Interviewer: Let's open on the one aromatic residue at this site, a phenylalanine near the end of the target's chain. The target is a DUF3168 domain-containing protein from Burkholderiales, and the binder is a nanobody, numbered straight along its chain.
Target: MSVKVIRALLVANRAATDVVPADRIVAGVVPAESALPALSITHISTVPVGALDAAAEFSLVRSRVQVTIIAKDYPGVKSLADIVRRACNFERGLIAGVDVASVMRDTVGPDYQDQAGIHFGSVDFMVTYHEQN
Starting binder: QVQLQESGGGLVQPGGSLRLSCAASGSILSIWAMGWYRQAPGKQREQVATIRGDGTTNYADSVKGRFTISRDNAKNTVYLQMNSLKPEDTAVYYCNALYWTRGHRLDPSWGQGTQVTVSS

In silico complex, binder last:
């Protein structure tokens, strides 16, 4: 649910797809053979927020979704983190068939550099949306 | 958690050869990169050689032409063939891996190190 929301926002954003082709914006793990840069989108947790109507046909839930950024250098990680934030933050509406109340950036993760020349970091989002009961 | 187990270190005469091995085990979805780093007494840890899943390798200038990194993906194992060893190669050699956990996090892991001593 929440992962496809974030993926849809990233794939629809020209600034993002100019840097990371849609086939390297993936739900789940990025294959070890993938070209860089690449984006991985994973679900971390979901908590209930509340019911939206008296019939309780839908529940309001909030998911933490992590976008892992993998790039060839440090400027690439920082540039993509900004692109990812701008593509997703403050978004709402019907996205990938999901009724989204909000997408809010929560955390920018620490930057890591493997001395194999791979740089990675993360941006977390809180996605609040309606889930059918 | 991922565990890295190094082997193959030891004492060797200048001009000799050693082959280091490092096997990765634990809850691993995939390994993106593996490598060898070394630290001599009183010095900072430095990269020696790395290998990605696509076969791309990188070597420190001080070891090019003498050391070869290779990988057996089926065994999640990386090797370092060290030829024409010099006293300057004396160090503790550490294995490193960058991997996806089963929790879908991309994390580095380090081995405990293996001593290589090149003594005339």
């Amino acid at each position: 649910m929440s992962v496809k929301v974030i993926r849809a926002l990233l794939v629809a954003n020209r600034a993002a797809t100019d840097v990371v082709p849609a086939d390297r914006i993936v739900a789940g793990v990025v294959p070890a053979e993938s070209a860089l840069p690449a984006l991985s989108i994973t679900h971390i947790s979901t908590v209930p927020v509340g019911a939206l109507d008296a019939a309780a046909e839908f529940s309001l839930v909030r998911s933490r979704v992590q976008v892992t950024i993998i790039a060839k250098d440090y400027p690439g990680v920082k540039s993509l983190a900004d692109i990812v934030r701008r593509a997703c933050n403050f978004e709402r509406g019907l996205i990938a068939g999901v009724d989204v109340a909000s997408v809010m950036r929560d955390t920018v993760g620490p930057d890591y550099q493997d001395q194999a020349g791979i740089h990675f970091g993360s941006v977390d989002f809180m996605v609040t949306y309606h889930e059918q009961n | 958690q991922v565990q890295l187990q190094e082997s193959g270190g030891g004492l060797v005469q200048p001009g000799g050869s050693l082959r280091l091995s490092c096997a990765a085990s634990g809850s691993i979805l995939s390994i993106w990169a593996m490598g060898w780093y070394r630290q001599a007494p009183g010095k900072q840890r430095e990269q020696v050689a790395t290998i990605r899943g696509d076969g791309t390798t990188n070597y420190a200038d001080s070891v090019k032409g003498r050391f070869t990194i290779s990988r057996d993906n089926a065994k999640n194992t990386v090797y370092l063939q060290m030829n024409s060893l010099k006293p300057e190669d004396t160090a503790v050699y550490y294995c490193n891996a960058l991997y996806w956990t089963r929790g879908h996090r991309l994390d580095p892991s380090w081995g405990q190190g293996t001593q290589v001593t090149v003594s005339s």
What surrounds that phenylalanine, F120?

Designer: Target residues I70 and I118 sit near it on the strands, forming a greasy patch. Beside them runs a loop from G28 to L36, and A116 and G117 offer backbone for hydrogen bonds. The binder covers this mostly with CDR1 and CDR3. Every structure and every effect on binding here is computed, read from how a structure prediction model scores the interface; none is measured.

Interviewer: The starting binder is the first running best, then. Does L to Y at position 98 make it a better binder?

Designer: L98 is in CDR3, packed against the target's I118 and F120. The answer is no, a worse one, by prediction. The model doesn't settle on a placement for Y98, so there are no new contacts to read. Tyrosine is larger and more polar than leucine, which may suit this greasy spot poorly.

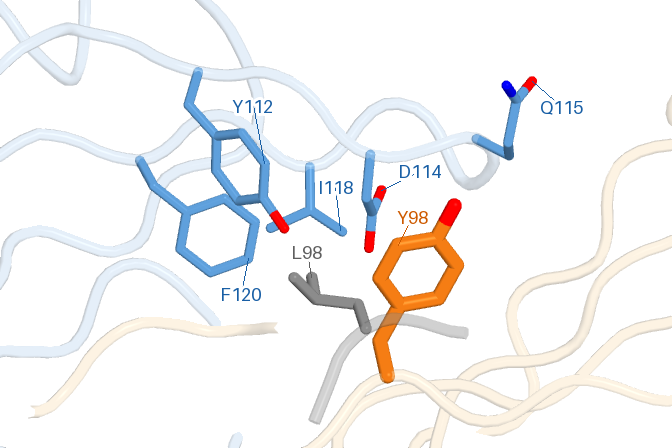
Close-up of L98Y, with the old side chain in gray, the new one in orange and target residues, including I118 and F120, in blue. Dashes in these pictures mark polar contacts in a single prediction; some don't hold up in repeat predictions, and the text doesn't count them.

Interviewer: Same position, now L to W. Real talk, is that bad news for binding?

Designer: The leucine being replaced is the same one, touching I118 and F120. Yes, predicted binding suffers. W98 has no trustworthy position in the model either. Tryptophan is greasy enough, so its sheer size is the likelier problem.

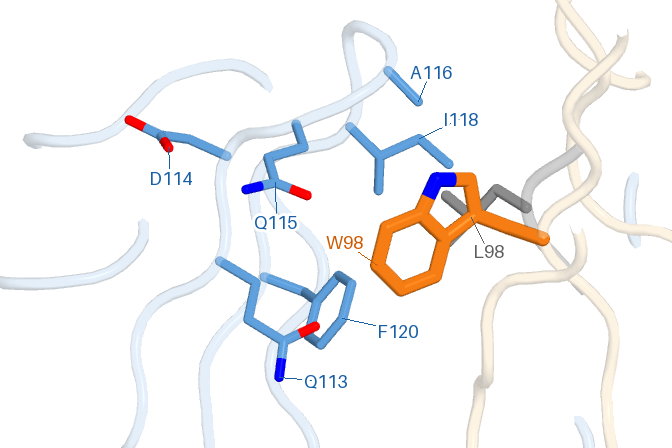
Close-up of L98W, with target residues including Q115, I118 and F120.

Interviewer: Next is a double mutant: R to Y at position 52 and L to N at position 106. Is it something I'd regret ordering, binding-wise?

Designer: R52, in CDR2, lies against I118. L106, in CDR3, packs on I70 and F120. Probably, since binding is predicted to get worse. Neither new side chain is placed reliably. Asparagine puts a polar group where leucine met greasy residues, a plausible cost, but the pair doesn't show which replacement matters.

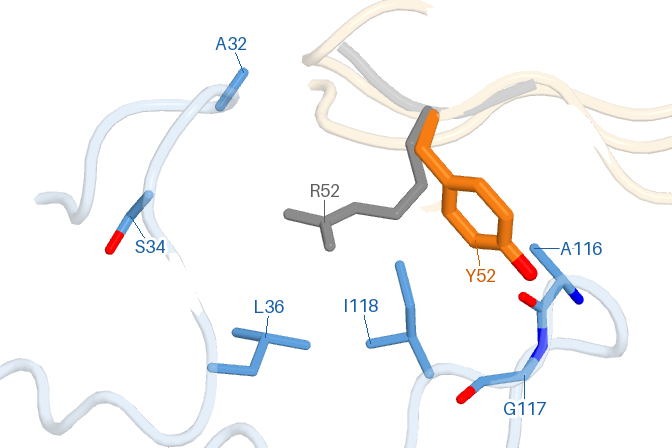
Close-up of R52Y, laid onto the earlier design's pose, with target residues including A32, L36 and I118.

Interviewer: Would you tell me whether L to Y at position 106, on its own, binds more tightly or more loosely than the running best?

Designer: L106 is the residue covering I70 and F120. More loosely, the model predicts. It gives no dependable position for Y106. The longer, more polar tyrosine may not fit where leucine does.

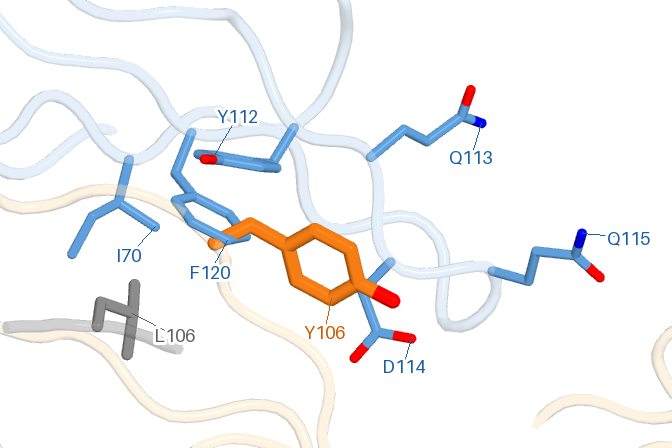
Close-up of L106Y, laid onto the earlier design's pose, with target residues including I70, Q115 and F120.

Interviewer: Does pairing I to P at position 31 with L to I at position 106 make a better binder?

Designer: I31, in CDR1, only grazes the target's A32, while L106 covers I70 and F120. No, it's predicted to be a worse one. Both new residues are left without a clear placement. Proline is rigid and could disturb CDR1, but the isoleucine could equally be at fault.

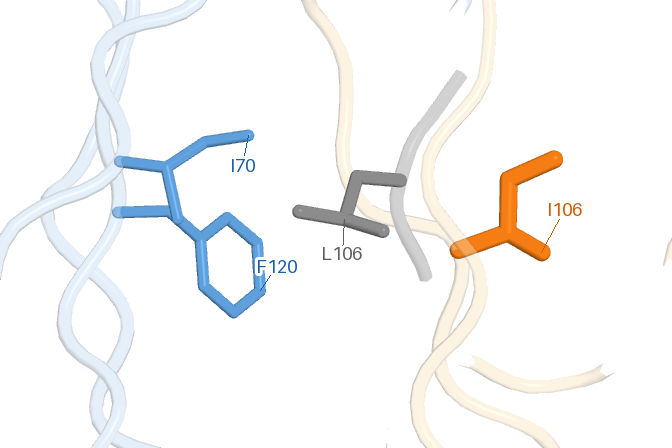
Close-up of L106I, laid onto the earlier design's pose, with target residues I70 and F120.

Interviewer: Now W to F at position 32 together with L to P at position 98. Bad news for binding?

Designer: W32 is the centerpiece of CDR1. It packs on V30, P31, A32, L36, I70 and I118, and its side chain hydrogen-bonds to the backbone of V30. L98 covers I118 and F120. Yes, predicted binding suffers. The model is unsure where F32 and P98 go, and the pair alone can't say which one costs more.

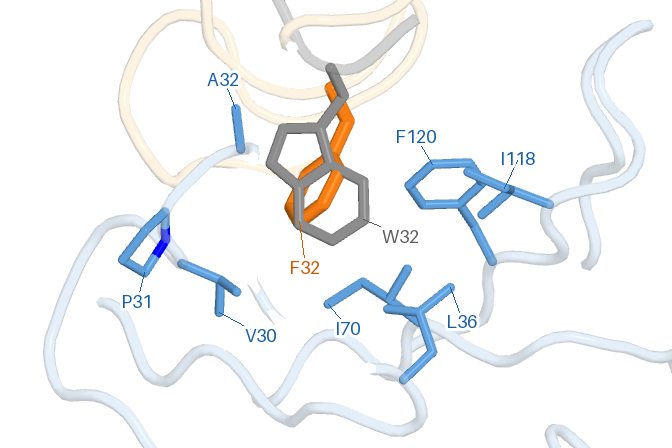
Close-up of W32F, with target residues including P31, A32, I70 and I118.

Interviewer: W to V at position 32, with N to Y at position 96. Would I regret ordering that one?

Designer: W32 has the broad contacts I just described; N96, in CDR3, has no steady contact with the target. Probably, as binding is expected to get worse. Neither V32 nor Y96 lands anywhere definite. Valine gives up the aromatic ring and much of the surface, which may hurt, though N96Y could share the blame.

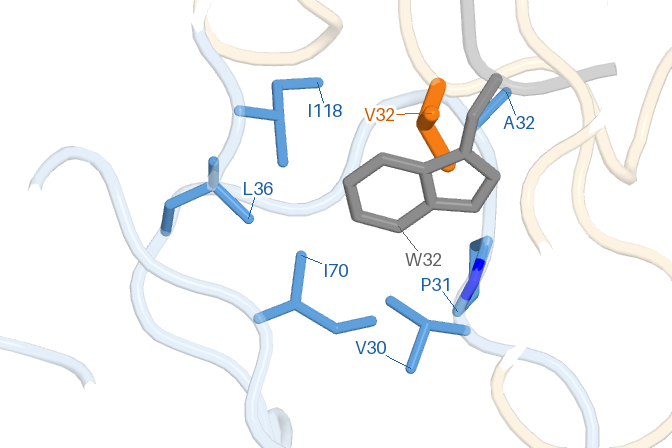
Close-up of W32V, with target residues including P31, A32, I70 and I118.

Interviewer: And G to S at position 53 plus L to R at position 98: tighter or looser than the running best?

Designer: G53, in CDR2, just brushes A32 and E33 on the target, and L98 sits on I118 and F120. Looser, by prediction. The new contacts can't be read with confidence. Placing arginine's charge against greasy residues is a likely cost, but the serine isn't cleared.

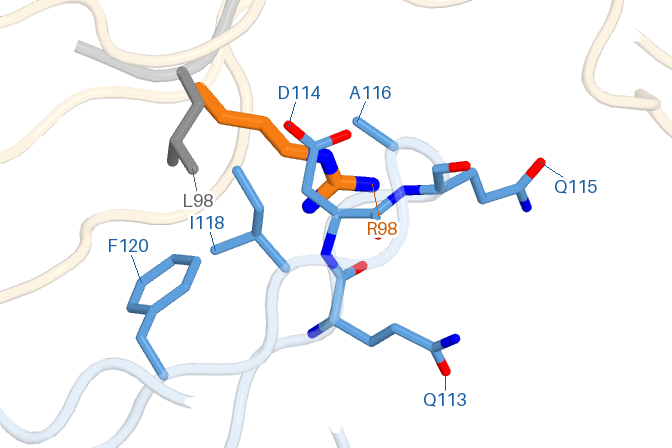
Close-up of L98R, laid onto the earlier design's pose, with target residues including Q115, I118 and F120.

Interviewer: What about W to F at position 32 by itself? Does that make a better binder?

Designer: It replaces that same tryptophan, with its wide packing and its bond to V30's backbone. Yes, a far better one, the model predicts, and it becomes the running best. F32 keeps P31, A32, I70 and I118 but drops the hydrogen bond. Elsewhere, the binder's Y37 now bonds to G117's backbone and W110 to Q115. Perhaps the smaller ring lets the binder settle closer. It also suggests that P98, not F32, sank the earlier pair.

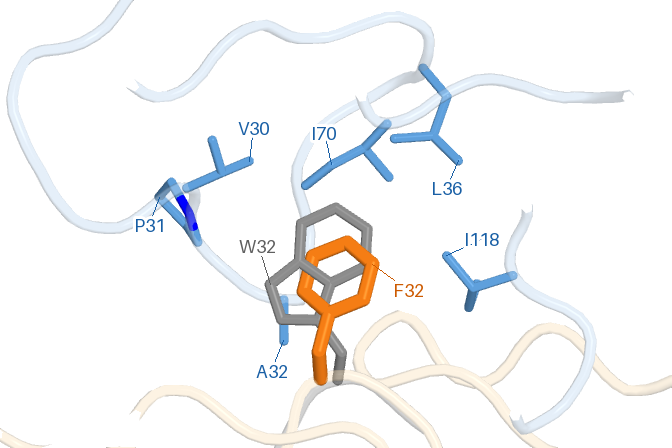
Close-up of W32F, with target residues V30, P31, A32, L36, I70 and I118.

Interviewer: On top of F32, then, G to L at position 35. Is that bad news?

Designer: G35, at the end of CDR1, barely meets the target's A116. Yes, predicted binding suffers badly. L35 does pack on A116, but Y37 loses its bond to G117 and R52 its contact with I118. Leucine's bulk, where glycine has no side chain, probably pushes those neighbors away.

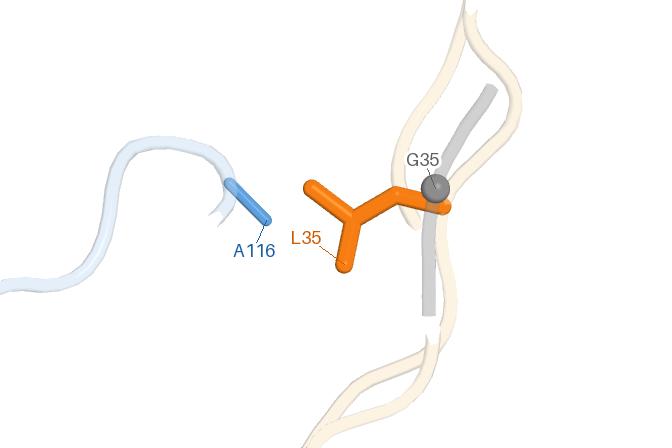
Close-up of G35L, with target residue A116.

Interviewer: T to D at position 101. Something I'd regret ordering?

Designer: T101 is in CDR3 and has no steady contact with the target. Very probably: binding is predicted to get far worse. D101 has no clear placement, and the contacts don't explain so large a drop. The added negative charge is the obvious difference, but its role is a guess.

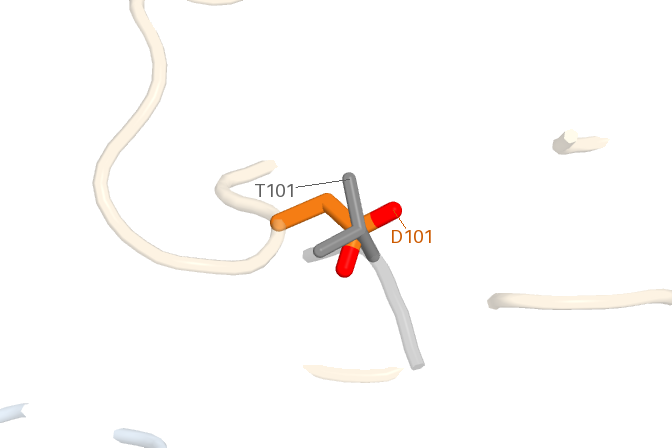
Close-up of T101D, with no target residue close enough to be drawn.

Interviewer: Next, L to V at position 98 with D to T at position 107. More tightly or more loosely than the running best?

Designer: L98 packs on I118 and F120; D107, further along CDR3, touches nothing steadily. More tightly, by prediction, so this double mutant becomes the running best. V98 rests on Q115 and F120, T107 still has no steady contact, and P108 now packs on F120. The shorter valine may let the loop sit better, but the two replacements are never separated.

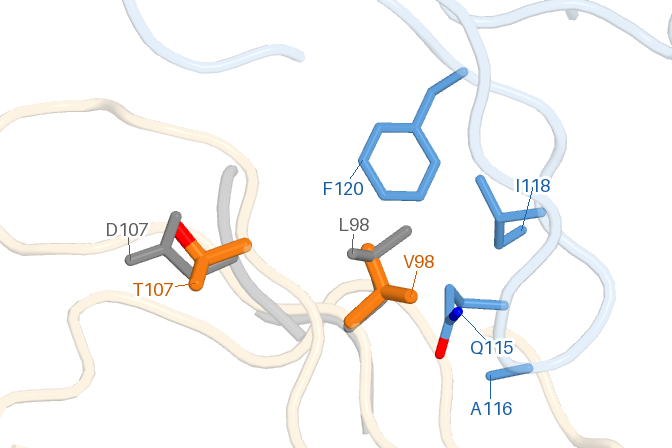
Close-up of L98V and D107T, with target residues Q115, A116, I118 and F120.

Interviewer: With those two kept, does H to L at position 104 make a better binder?

Designer: H104, in CDR3, packs on G28, V29 and T42, and its own backbone hydrogen-bonds to T42. No, it's predicted to be about the same, so the histidine stays. L104 still packs on V29 and T42 but loses G28 and the backbone bond. Leucine's greasy side chain may make up for that.

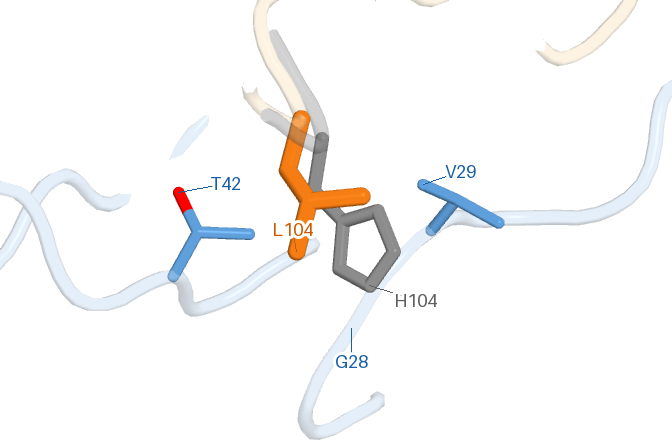
Close-up of H104L, with target residues G28, V29 and T42.

Interviewer: S to W at position 30 and L to M at position 106: bad news, or good?

Designer: S30, in CDR1, hardly reaches V29. L106 now covers T68 as well as I70 and F120. Bad: predicted binding suffers. Yet W30 packs on V29, V30 and P31 and bonds to V30's backbone, and M106 keeps all of leucine's contacts. The contacts don't explain the loss, a reminder that more contact isn't always better.

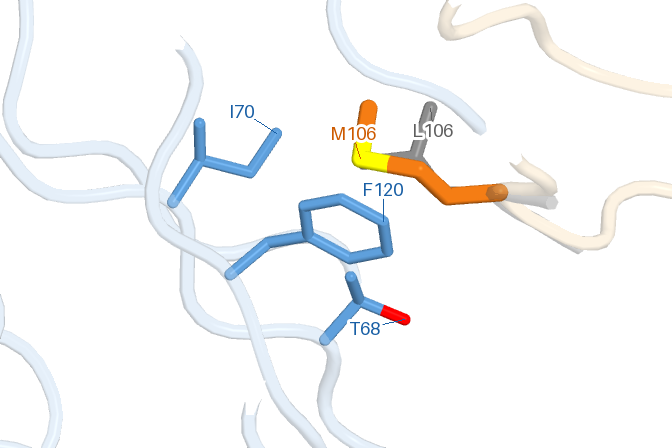
Close-up of L106M, with target residues T68, I70 and F120.

Interviewer: D to F at position 54. Would I regret it?

Designer: D54, in CDR2, packs against the target's E33. Very likely, as binding is predicted to get far worse. F54 finds no steady contact and the whole pose shifts. A33 loses I118, Y37 loses its packing on A116, and P108 loses F120. A large greasy ring probably has no good place here.

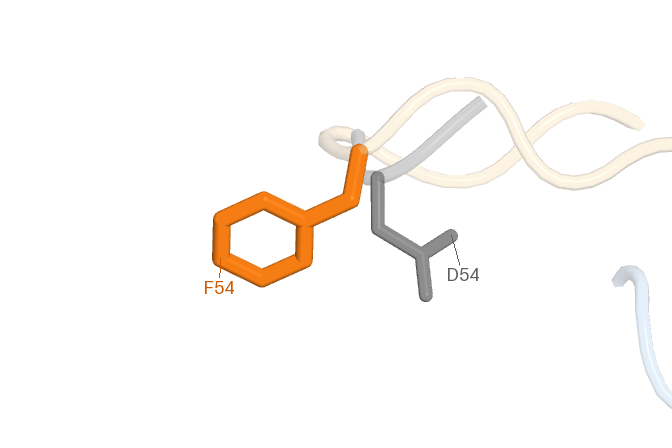
Close-up of D54F, with the old binder laid onto the new pose and no target residue close enough to be drawn.

Interviewer: And V to P at position 98 with H to G at position 104: tighter or looser?

Designer: V98 rests on Q115 and F120, and H104 holds G28, V29 and T42. Much looser, the model predicts. Neither new residue is placed with confidence. Glycine has no side chain to pack and proline is rigid, so either could contribute.

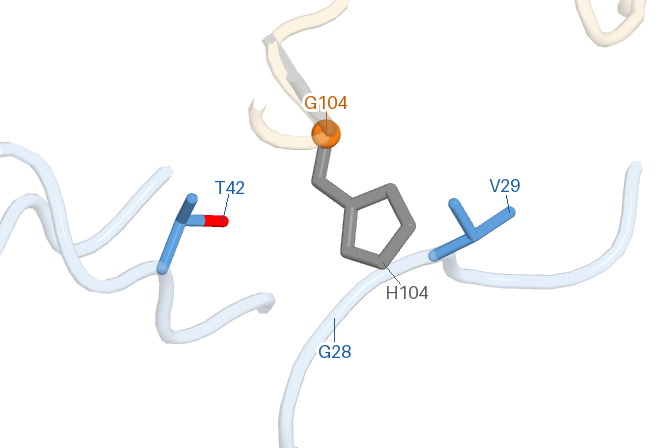
Close-up of H104G, laid onto the earlier design's pose, with target residues G28, V29 and T42.

Interviewer: So which design ends up on top?

Designer: The one carrying W32F, L98V and D107T, predicted to bind far better than the start. Whether it really binds is unknown.
Final binder: QVQLQESGGGLVQPGGSLRLSCAASGSILSIFAMGWYRQAPGKQREQVATIRGDGTTNYADSVKGRFTISRDNAKNTVYLQMNSLKPEDTAVYYCNAVYWTRGHRLTPSWGQGTQVTVSS

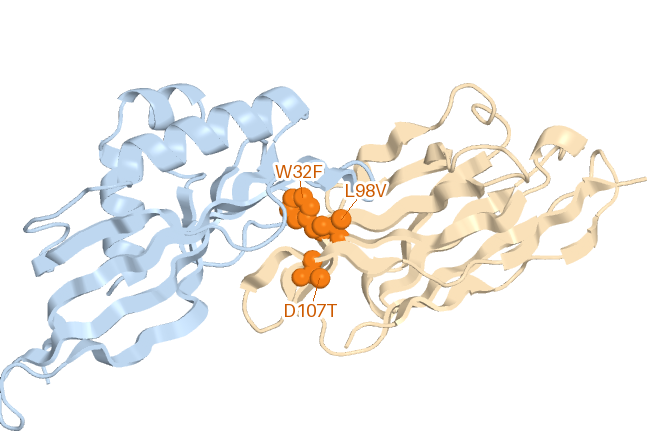
The whole final complex, with the target in pale blue, the binder in pale orange and the side chains that differ from the start as orange spheres.

Interviewer: What does this target want from a binder, then?

Designer: The predictions favor a greasy center with modest side chains. At 32 they favor phenylalanine, aromatic but smaller than tryptophan; valine loses, though only alongside N96Y. At 98 they favor valine, with the caveat that D107T came with it. Tyrosine and tryptophan there lose to leucine on their own, while arginine and proline lose in pairs. At 106, leucine suits T68, I70 and F120: tyrosine fails alone, and asparagine, isoleucine and methionine fail only in company.

Around that center, W100 packs on V29, V30, S40 and I70 and bonds to V30's backbone, though no replacement tests it. Position 104 wants a side chain that reaches V29 and T42, and histidine and leucine serve about equally. Polar groups belong at the rim: Y37 and R52 bond to target backbone, N96 and W110 reach Q115, and R105 reaches Q66.

As for what to avoid, the predictions warn against bulk at 35, a phenylalanine at 54 and, for reasons the contacts don't show, an aspartate at 101.